# Mutating a minibinder against a flavin reductase like domain-containing protein

Target sequence, possibly a single domain of the protein: MEASFDSARFRQVLGHVPTGVVVITGIDSVQQPHGITIGSFVSVSLNPPLVGFFVGNASRSWTHIAQGNGFCVNVLTDEQAELCWRFAKEPEGGMSAQFDGLDWTTSPHGFPVLAGALAMIDCTVESVTPAGDHHFVLGRVQHLAVSESTTDAMVFYQGRVTSVAKNP

Starting binder, 65 residues: MTLKEEFEKAMKANEEFWDEYDAILDSEDGDSEKAEKLFQDFKAYLKENFGGDDLEEFLHIALKV

Predicted complex (target, then binder):
Amino acid sequence: MEASFDSARFRQVLGHVPTGVVVITGIDSVQQPHGITIGSFVSVSLNPPLVGFFVGNASRSWTHIAQGNGFCVNVLTDEQAELCWRFAKEPEGGMSAQFDGLDWTTSPHGFPVLAGALAMIDCTVESVTPAGDHHFVLGRVQHLAVSESTTDAMVFYQGRVTSVAKNP
Amino acid sequence: MTLKEEFEKAMKANEEFWDEYDAILDSEDGDSEKAEKLFQDFKAYLKENFGGDDLEEFLHIALKV
């Protein structure tokens, strides 16, 4: 039996699934910082402490980040739309300009931590597995923290950036 | 154009795309070929105006590809 849907229907239905928004940051083999905006971040396991995300096979930023031994997850707040966009598009000055003018620090494992992020999760790469037109990246958590912030997480839903309701 | 202005422009275009895409697919017979062409044209618009292979991951968030 063939599937009862096509690609257009697949996209339409999946558009109803809200996602959080993170920026995955890392350092390439020549110590240059890279980042990519990801909507597929999930918790995977408590013991061992594992997280994961899907990244497209053609991603240049992931190709560079994968040259390192890990990455940091930066959970975006609903006030960080500019960071979301910055790491989703080609920077005007090329990829080397991606971090120009940003406030960031270095995680315990050496990866960029973006200023103002709601949370950070510092990881080593546990595995990378093919998943259709993407790879599933499994990270082993080495360090994590939540910032003290009055803002809430960024949510992406049906083409709109929004936030979590504070008093449902 | 600032990053904020670029983002707002891209998000407006994305909302217009989804409105038209849903209208095509929700019509009486649904025209998946027309919807697919609209999708491919929108991807090309985003790539031409904002560039980069990392845009695929934003499309995953925005367009659920």

The binder presented three helices to the target. Helix 1 ran from target Trp85, past Gly159 and Arg160, to Ala8, Arg11 and Gln12. Helix 2 touched target Asp6, Arg11 and Trp85, while helix 3 lay against target Ile36, Ile38, Ala88 and Phe156, with polar groups around them. All structures and binding outcomes described here were computed, and none was measured in an assay.

## Trial 1: N14T, L25K, E57Q and F58L

This variant was predicted to bind more loosely than the running best, the starting design. It could not be placed reliably on the target. Previously, binder Asn14 and Glu57 had hydrogen-bonded to the backbones of target Gly159 and Gly56, binder Leu25 had covered target Ala8 and Gln12, and binder Phe58 had met target Trp85, Ala88 and Phe156. Disturbing any of these could have contributed.

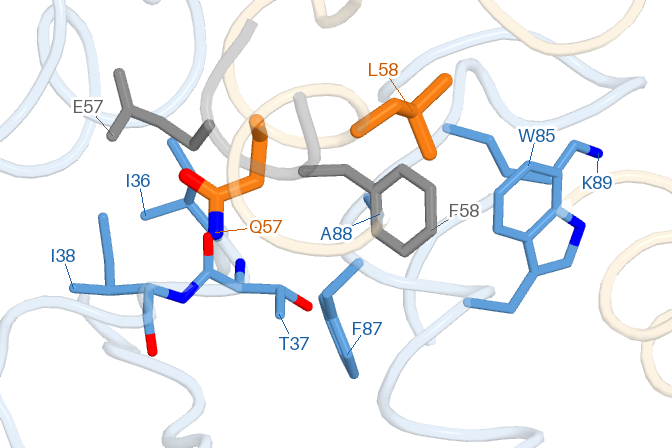
E57Q and F58L laid onto the earlier pose near target Ile36, Ile38 and Trp85, with old side chains gray, new ones orange and target residues blue. Each close-up shows one of several predicted models, with close polar atoms joined by dashes; a bond that most other predictions lack is treated as absent in the text.

## Trial 2: D54N and E57F

By the model's reckoning, this helix 3 variant bound about as well as the running best, and it was not kept. Binder Asn54 gave up hydrogen bonds to target Ser59 and Ser61 and rested against Ala88. Binder Phe57 lost the bond to target Gly56 but reached Val21, Thr37, Cys84, Phe156 and Val161. New nonpolar packing may have offset the lost polar contacts.

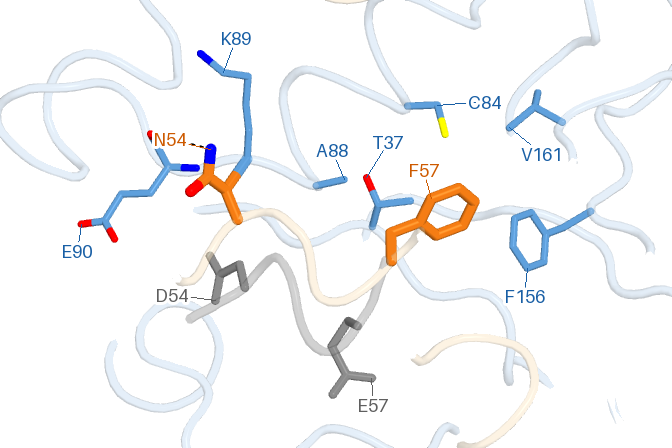
E57F and D54N with target Thr37, Cys84, Ala88, Phe156 and Val161.

## Trial 3: D54Q and F58Y

Predicted affinity rose with D54Q and F58Y, and the variant became the running best. The longer, neutral Gln54 of the binder kept a hydrogen bond to target Ser61, added one to the Gly35 backbone, and lay against Ala88, Lys89 and Met95. Binder Tyr58 retained only target Trp85 as a partner, while binder Met11 and Trp18 gained contacts elsewhere. The glutamine's reach offered a plausible explanation, although neither mutation was tested alone.

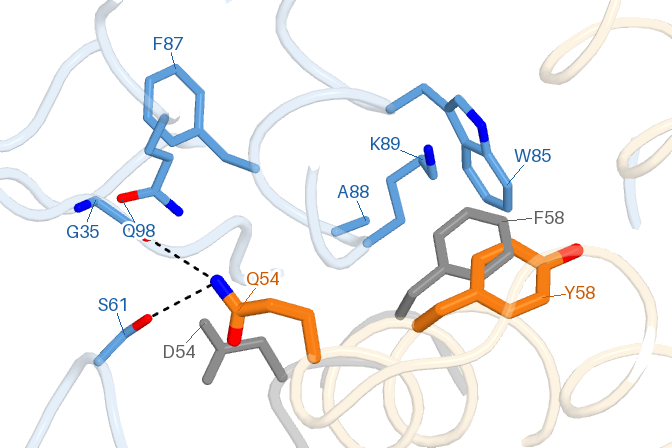
D54Q and F58Y with target Gly35, Ser61, Trp85, Ala88 and Lys89.

## Trial 4: F39I and D53P

Here the mutations sharply lowered predicted binding, and no dependable complex emerged. Binder Phe39, in helix 2, had rested on target Arg11, and binder Asp53, in helix 3, had formed a salt bridge with target Arg60. The pair removed both ring and charge, and proline may also have constrained the backbone unfavorably.

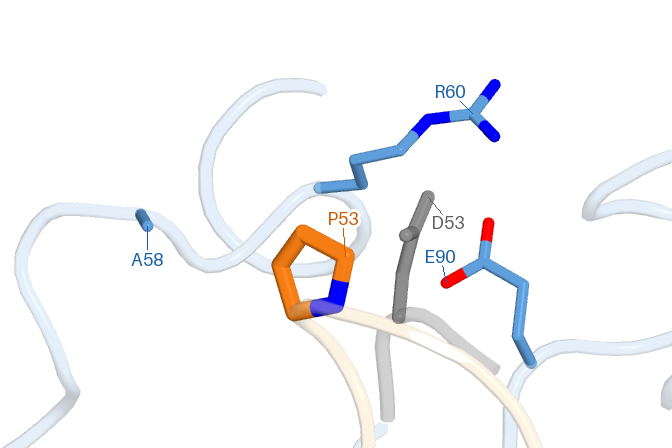
D53P with target Ala58, Arg60 and Glu90.

## Trial 5: M11Q, Y21W, H60L and V65E

In the prediction, this set seemed to hurt binding badly, leaving the binder's position uncertain. Binder Met11 had touched target Phe156, Gly159 and Val161, a surface probably less suited to polar glutamine. Binder Tyr21 had hydrogen-bonded to target Ala8 and Arg11, and binder His60 to target His134; tryptophan lacks the hydroxyl and leucine has no polar side-chain group. The binder's terminal Val65 had only grazed target Arg11.

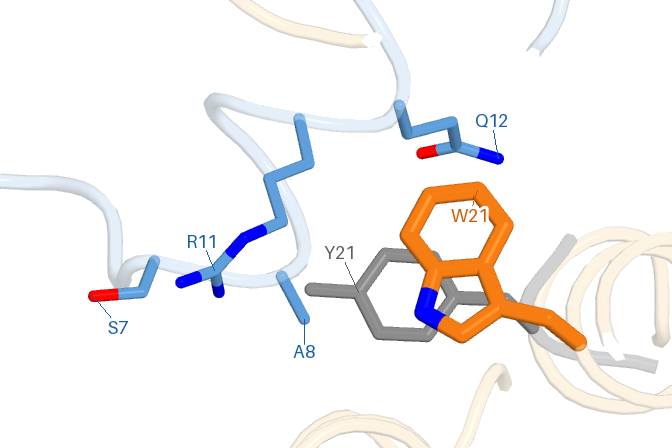
Y21W with target Ser7, Ala8, Arg11 and Gln12.

## Trial 6: D22N

Computed binding was impaired under D22N, and the variant was set aside. Both aspartate and asparagine at this helix 1 position hydrogen-bonded to target Gln12. The mutation removed a negative charge with little change of shape, but the contacts did not explain the decline.

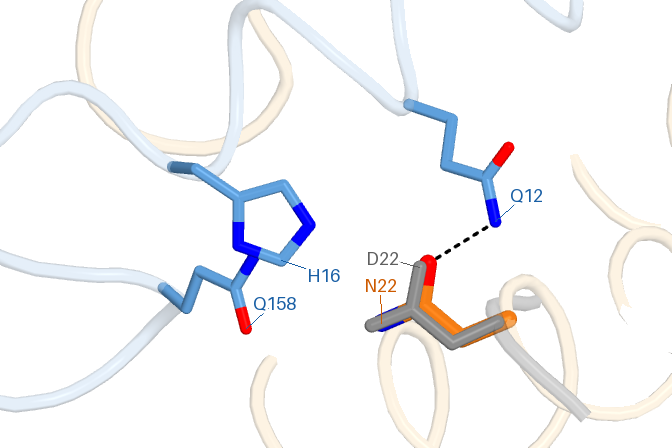
D22N with target Gln12, His16 and Gln158.

## Trial 7: F50P

The F50P binder was expected to be far looser than the running best, and its placement was unresolved. Binder Phe50, at the end of helix 2, had leaned on target Trp85. Proline has neither an aromatic ring nor a backbone amide hydrogen, so it may have cost both that packing and the local helix geometry.

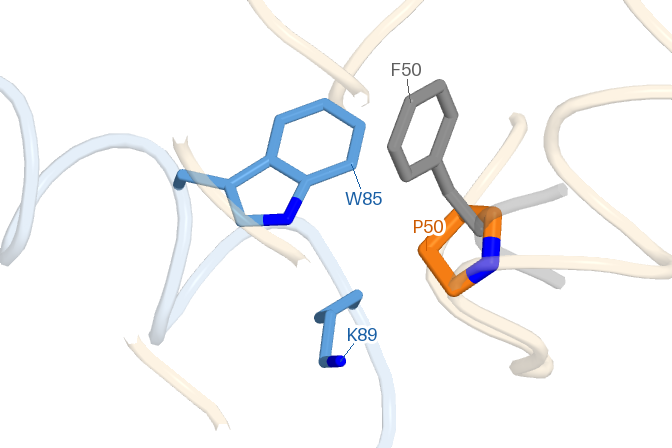
F50P with target Trp85 and Lys89.

## Trial 8: N14M and Q54N

The model judged this variant about as good a binder as the running best, which stayed in place. Binder Met14 exchanged a hydrogen bond to target Gly159 for wider packing that included Phe156 and Gln158. Binder Asn54 still bonded to target Gly35 and Ser61 and added the Phe87 backbone, but no longer reached Lys89 or Met95. Gains and losses may have balanced.

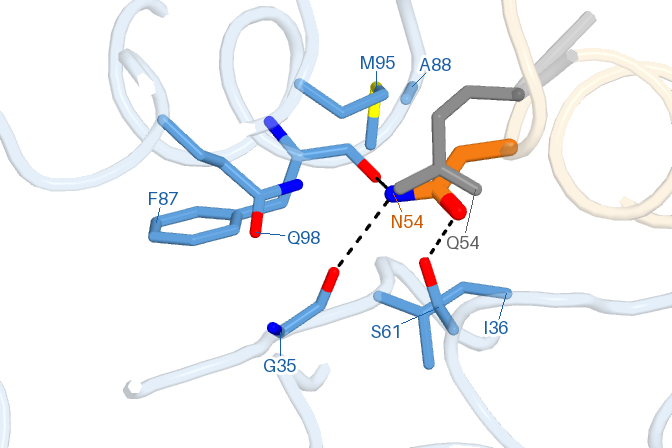
Q54N with target Gly35, Ile36, Ser61, Phe87 and Ala88.

## Trial 9: F39L

For F39L, predicted affinity fell relative to the running best. Binder Leu39 still touched target Arg11, but the hydrogen bond from binder Asp22 to target Gln12 disappeared. An aromatic face can attract arginine's charged group in a way that an aliphatic chain cannot, which may explain the preference for phenylalanine and would also fit the earlier variant containing F39I.

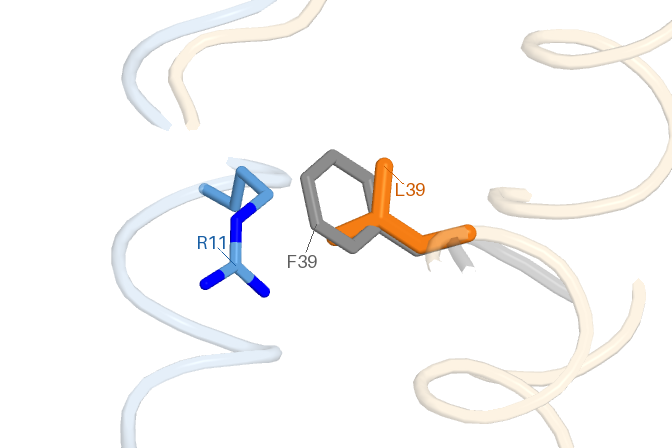
F39L with target Arg11.

## Trial 10: S32I

Here S32I lowered modelled binding. In helix 2, the hydrogen bond from binder Ser32 to target Asp6 gave way to a nonpolar contact, probably a poor exchange beside a carboxylate. Farther away, binder Asp53 lost its salt bridge to target Arg60, and binder Gln54 its bond to target Gly35.

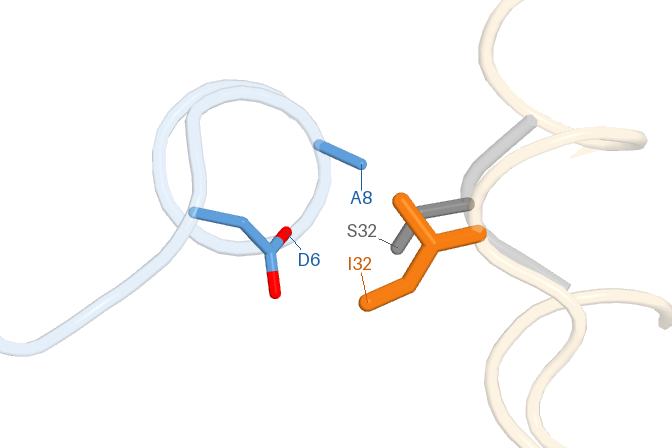
S32I with target Asp6 and Ala8.

## Trial 11: D22N and L63F

This pair appeared to hurt predicted binding. Binder Asn22 again kept the bond to target Gln12. In helix 3, binder Phe63 settled against target Arg11, which leucine had scarcely reached, while binder Met11 lost target Gly159. Since D22N had been unfavorable alone, the added ring evidently failed to rescue it.

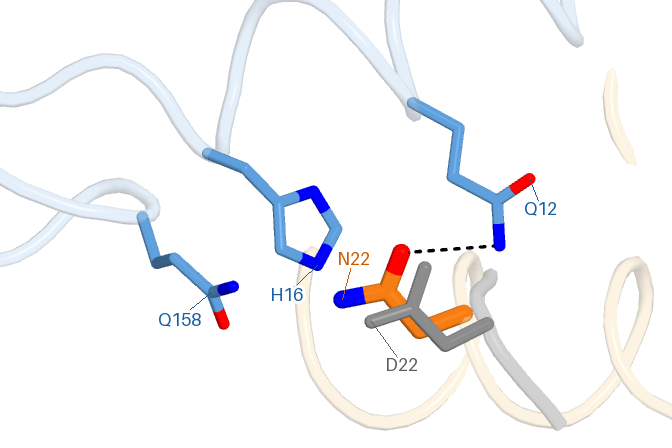
D22N with target Gln12, His16 and Gln158.

## Trial 12: D22N, D53E, Y58F and A62I

Predicted binding improved under these mutations, and all four entered the running best. The binder's restored Phe58 contacted target Cys84, Trp85, Ala88 and Phe156, a largely nonpolar pocket where tyrosine had met only Trp85. Binder Ile62 put a larger hydrophobic group against target Phe156. Binder Glu53 lost the salt bridge to target Arg60, while binder Asp19 gained one to target Arg160.

Binder Asn22 still bonded to target Gln12. Given its earlier results, it was probably carried along by the other mutations, whose shares could not be separated.

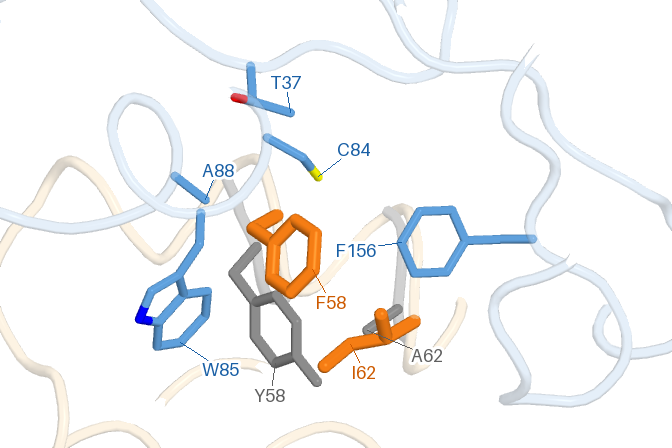
Y58F and A62I with target Cys84, Trp85, Ala88 and Phe156.

## Trial 13: K4R, F7Q, F50K and Q54Y

This variant was predicted to bind much more loosely than the running best, and gave no trustworthy arrangement. Binder Phe7 and Phe50 had both contacted target Trp85, so two rings at a hydrophobic patch became polar chains. Tyrosine may also have been too bulky to reproduce the bonds from binder Gln54 to target Gly35, Ser61 and Phe87. K4R conserved the positive charge beside target Glu82.

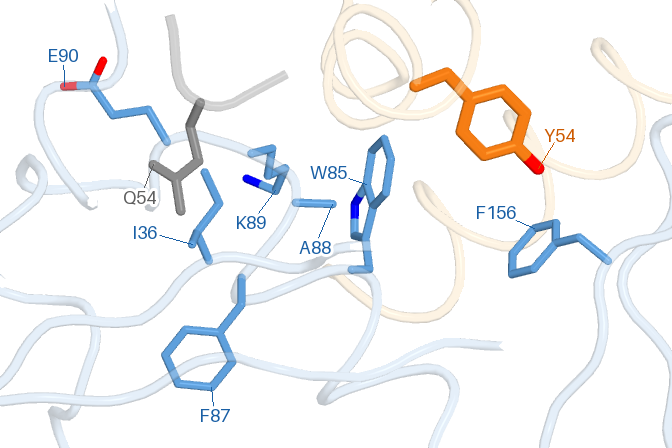
Q54Y laid onto the earlier pose near target Ile36, Phe87, Ala88 and Lys89.

## Trial 14: A10V

By the model's estimate, A10V made a stronger binder, and it became the running best. Like alanine, binder Val10 in helix 1 touched target Trp85, and its extra carbons probably filled the space beside the indole better. Binder Met11, Phe50 and Leu55 gained contacts with target Arg160, Glu90 and Lys89, respectively, although binder His60 lost its hydrogen bond to target His134, and binder Ile61 its contact with target Ile38.

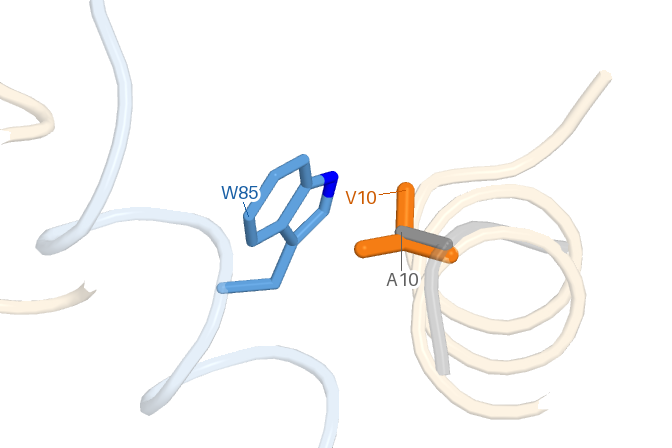
A10V with target Trp85.

## Trial 15: D26I and F58L

Computed affinity fell steeply with D26I and F58L. Binder Ile26 made no lasting contact where aspartate had hydrogen-bonded to target Gln12, and binder Asn22 lost its bond to the same residue. Binder Leu58 kept target Trp85 and Ala88 but fell short of Phe156. Two separate parts of the interface thus lost contacts, and either could have dominated.

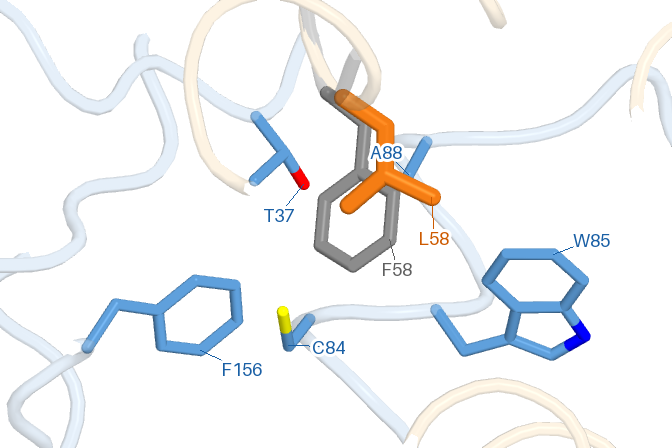
F58L with target Cys84, Trp85, Ala88 and Phe156.

## Trial 16: E15F, F50V, E57N and K64D

Here the mutations greatly lowered expected binding. Binder Phe15 could not keep the salt bridge to target Arg160. The binder's shorter Asn57 bonded to the backbone of target Thr37 but lost Ile38, Val55, Gly56 and His134. Binder Asp64, reversed in charge, lost hydrogen bonds to target Val17 and Thr19. Binder Val50 kept its predecessor's partners, which suggested, without proving, that the other mutations mattered more.

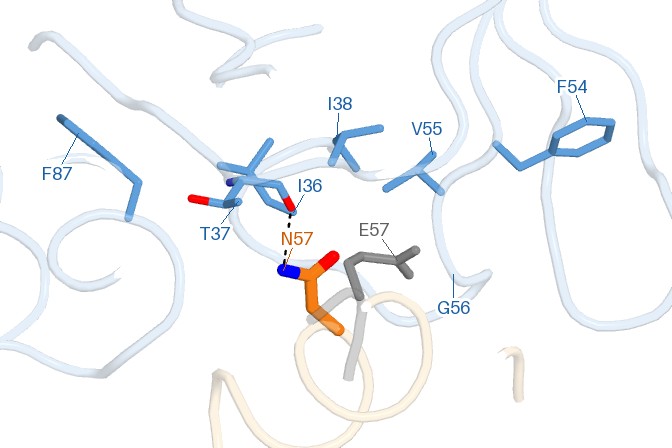
E57N with target Ile36, Thr37, Ile38, Val55 and Gly56.

## The resulting design

The best design overall came from trial 14 and was predicted to bind far better than the start, with a confidently modelled interface. It carried A10V, D22N, D53E, D54Q and A62I, position 58 having returned to phenylalanine.

Final sequence: MTLKEEFEKVMKANEEFWDEYNAILDSEDGDSEKAEKLFQDFKAYLKENFGGEQLEEFLHIILKV

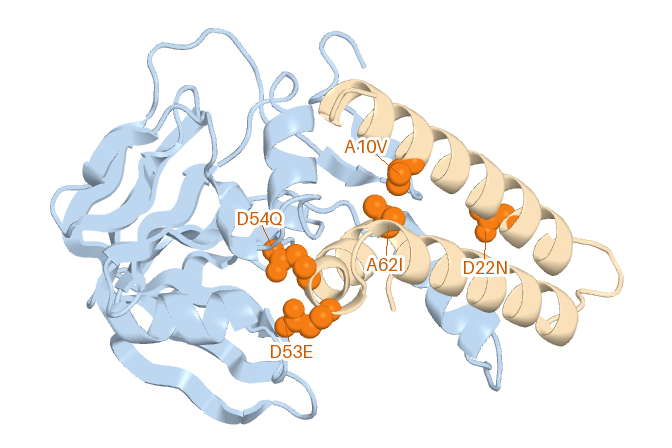
The final complex, with the target pale blue, the binder pale orange and side chains that differ from the start as orange spheres.

## What the predictions favored

The predictions favored a hydrophobic cluster around target Trp85 and Phe156, supplied by binder Phe7, Val10, Met11, Phe50, Leu55, Phe58, Ile61 and Ile62. Valine at binder position 10 was the only gain traced to a single mutation. Beside this cluster, the best design used the long polar side chains of Gln54 and Glu57 to reach the target backbone, although variants with Asn54 or Phe57 held level in combination.

At the other end of the site, single mutations supported an aromatic ring at binder position 39 against target Arg11, and a small hydrogen-bonding side chain at binder position 32 beside target Asp6. They also favored aspartate over asparagine at binder position 22, despite the final sequence.

The changes to avoid, mostly on the evidence of combined mutations, were proline at binder positions 50 and 53, polar replacements within the hydrophobic cluster, leucine at binder position 58, and removal of the polar contacts made by binder Glu15, Tyr21, Asp26 and Lys64.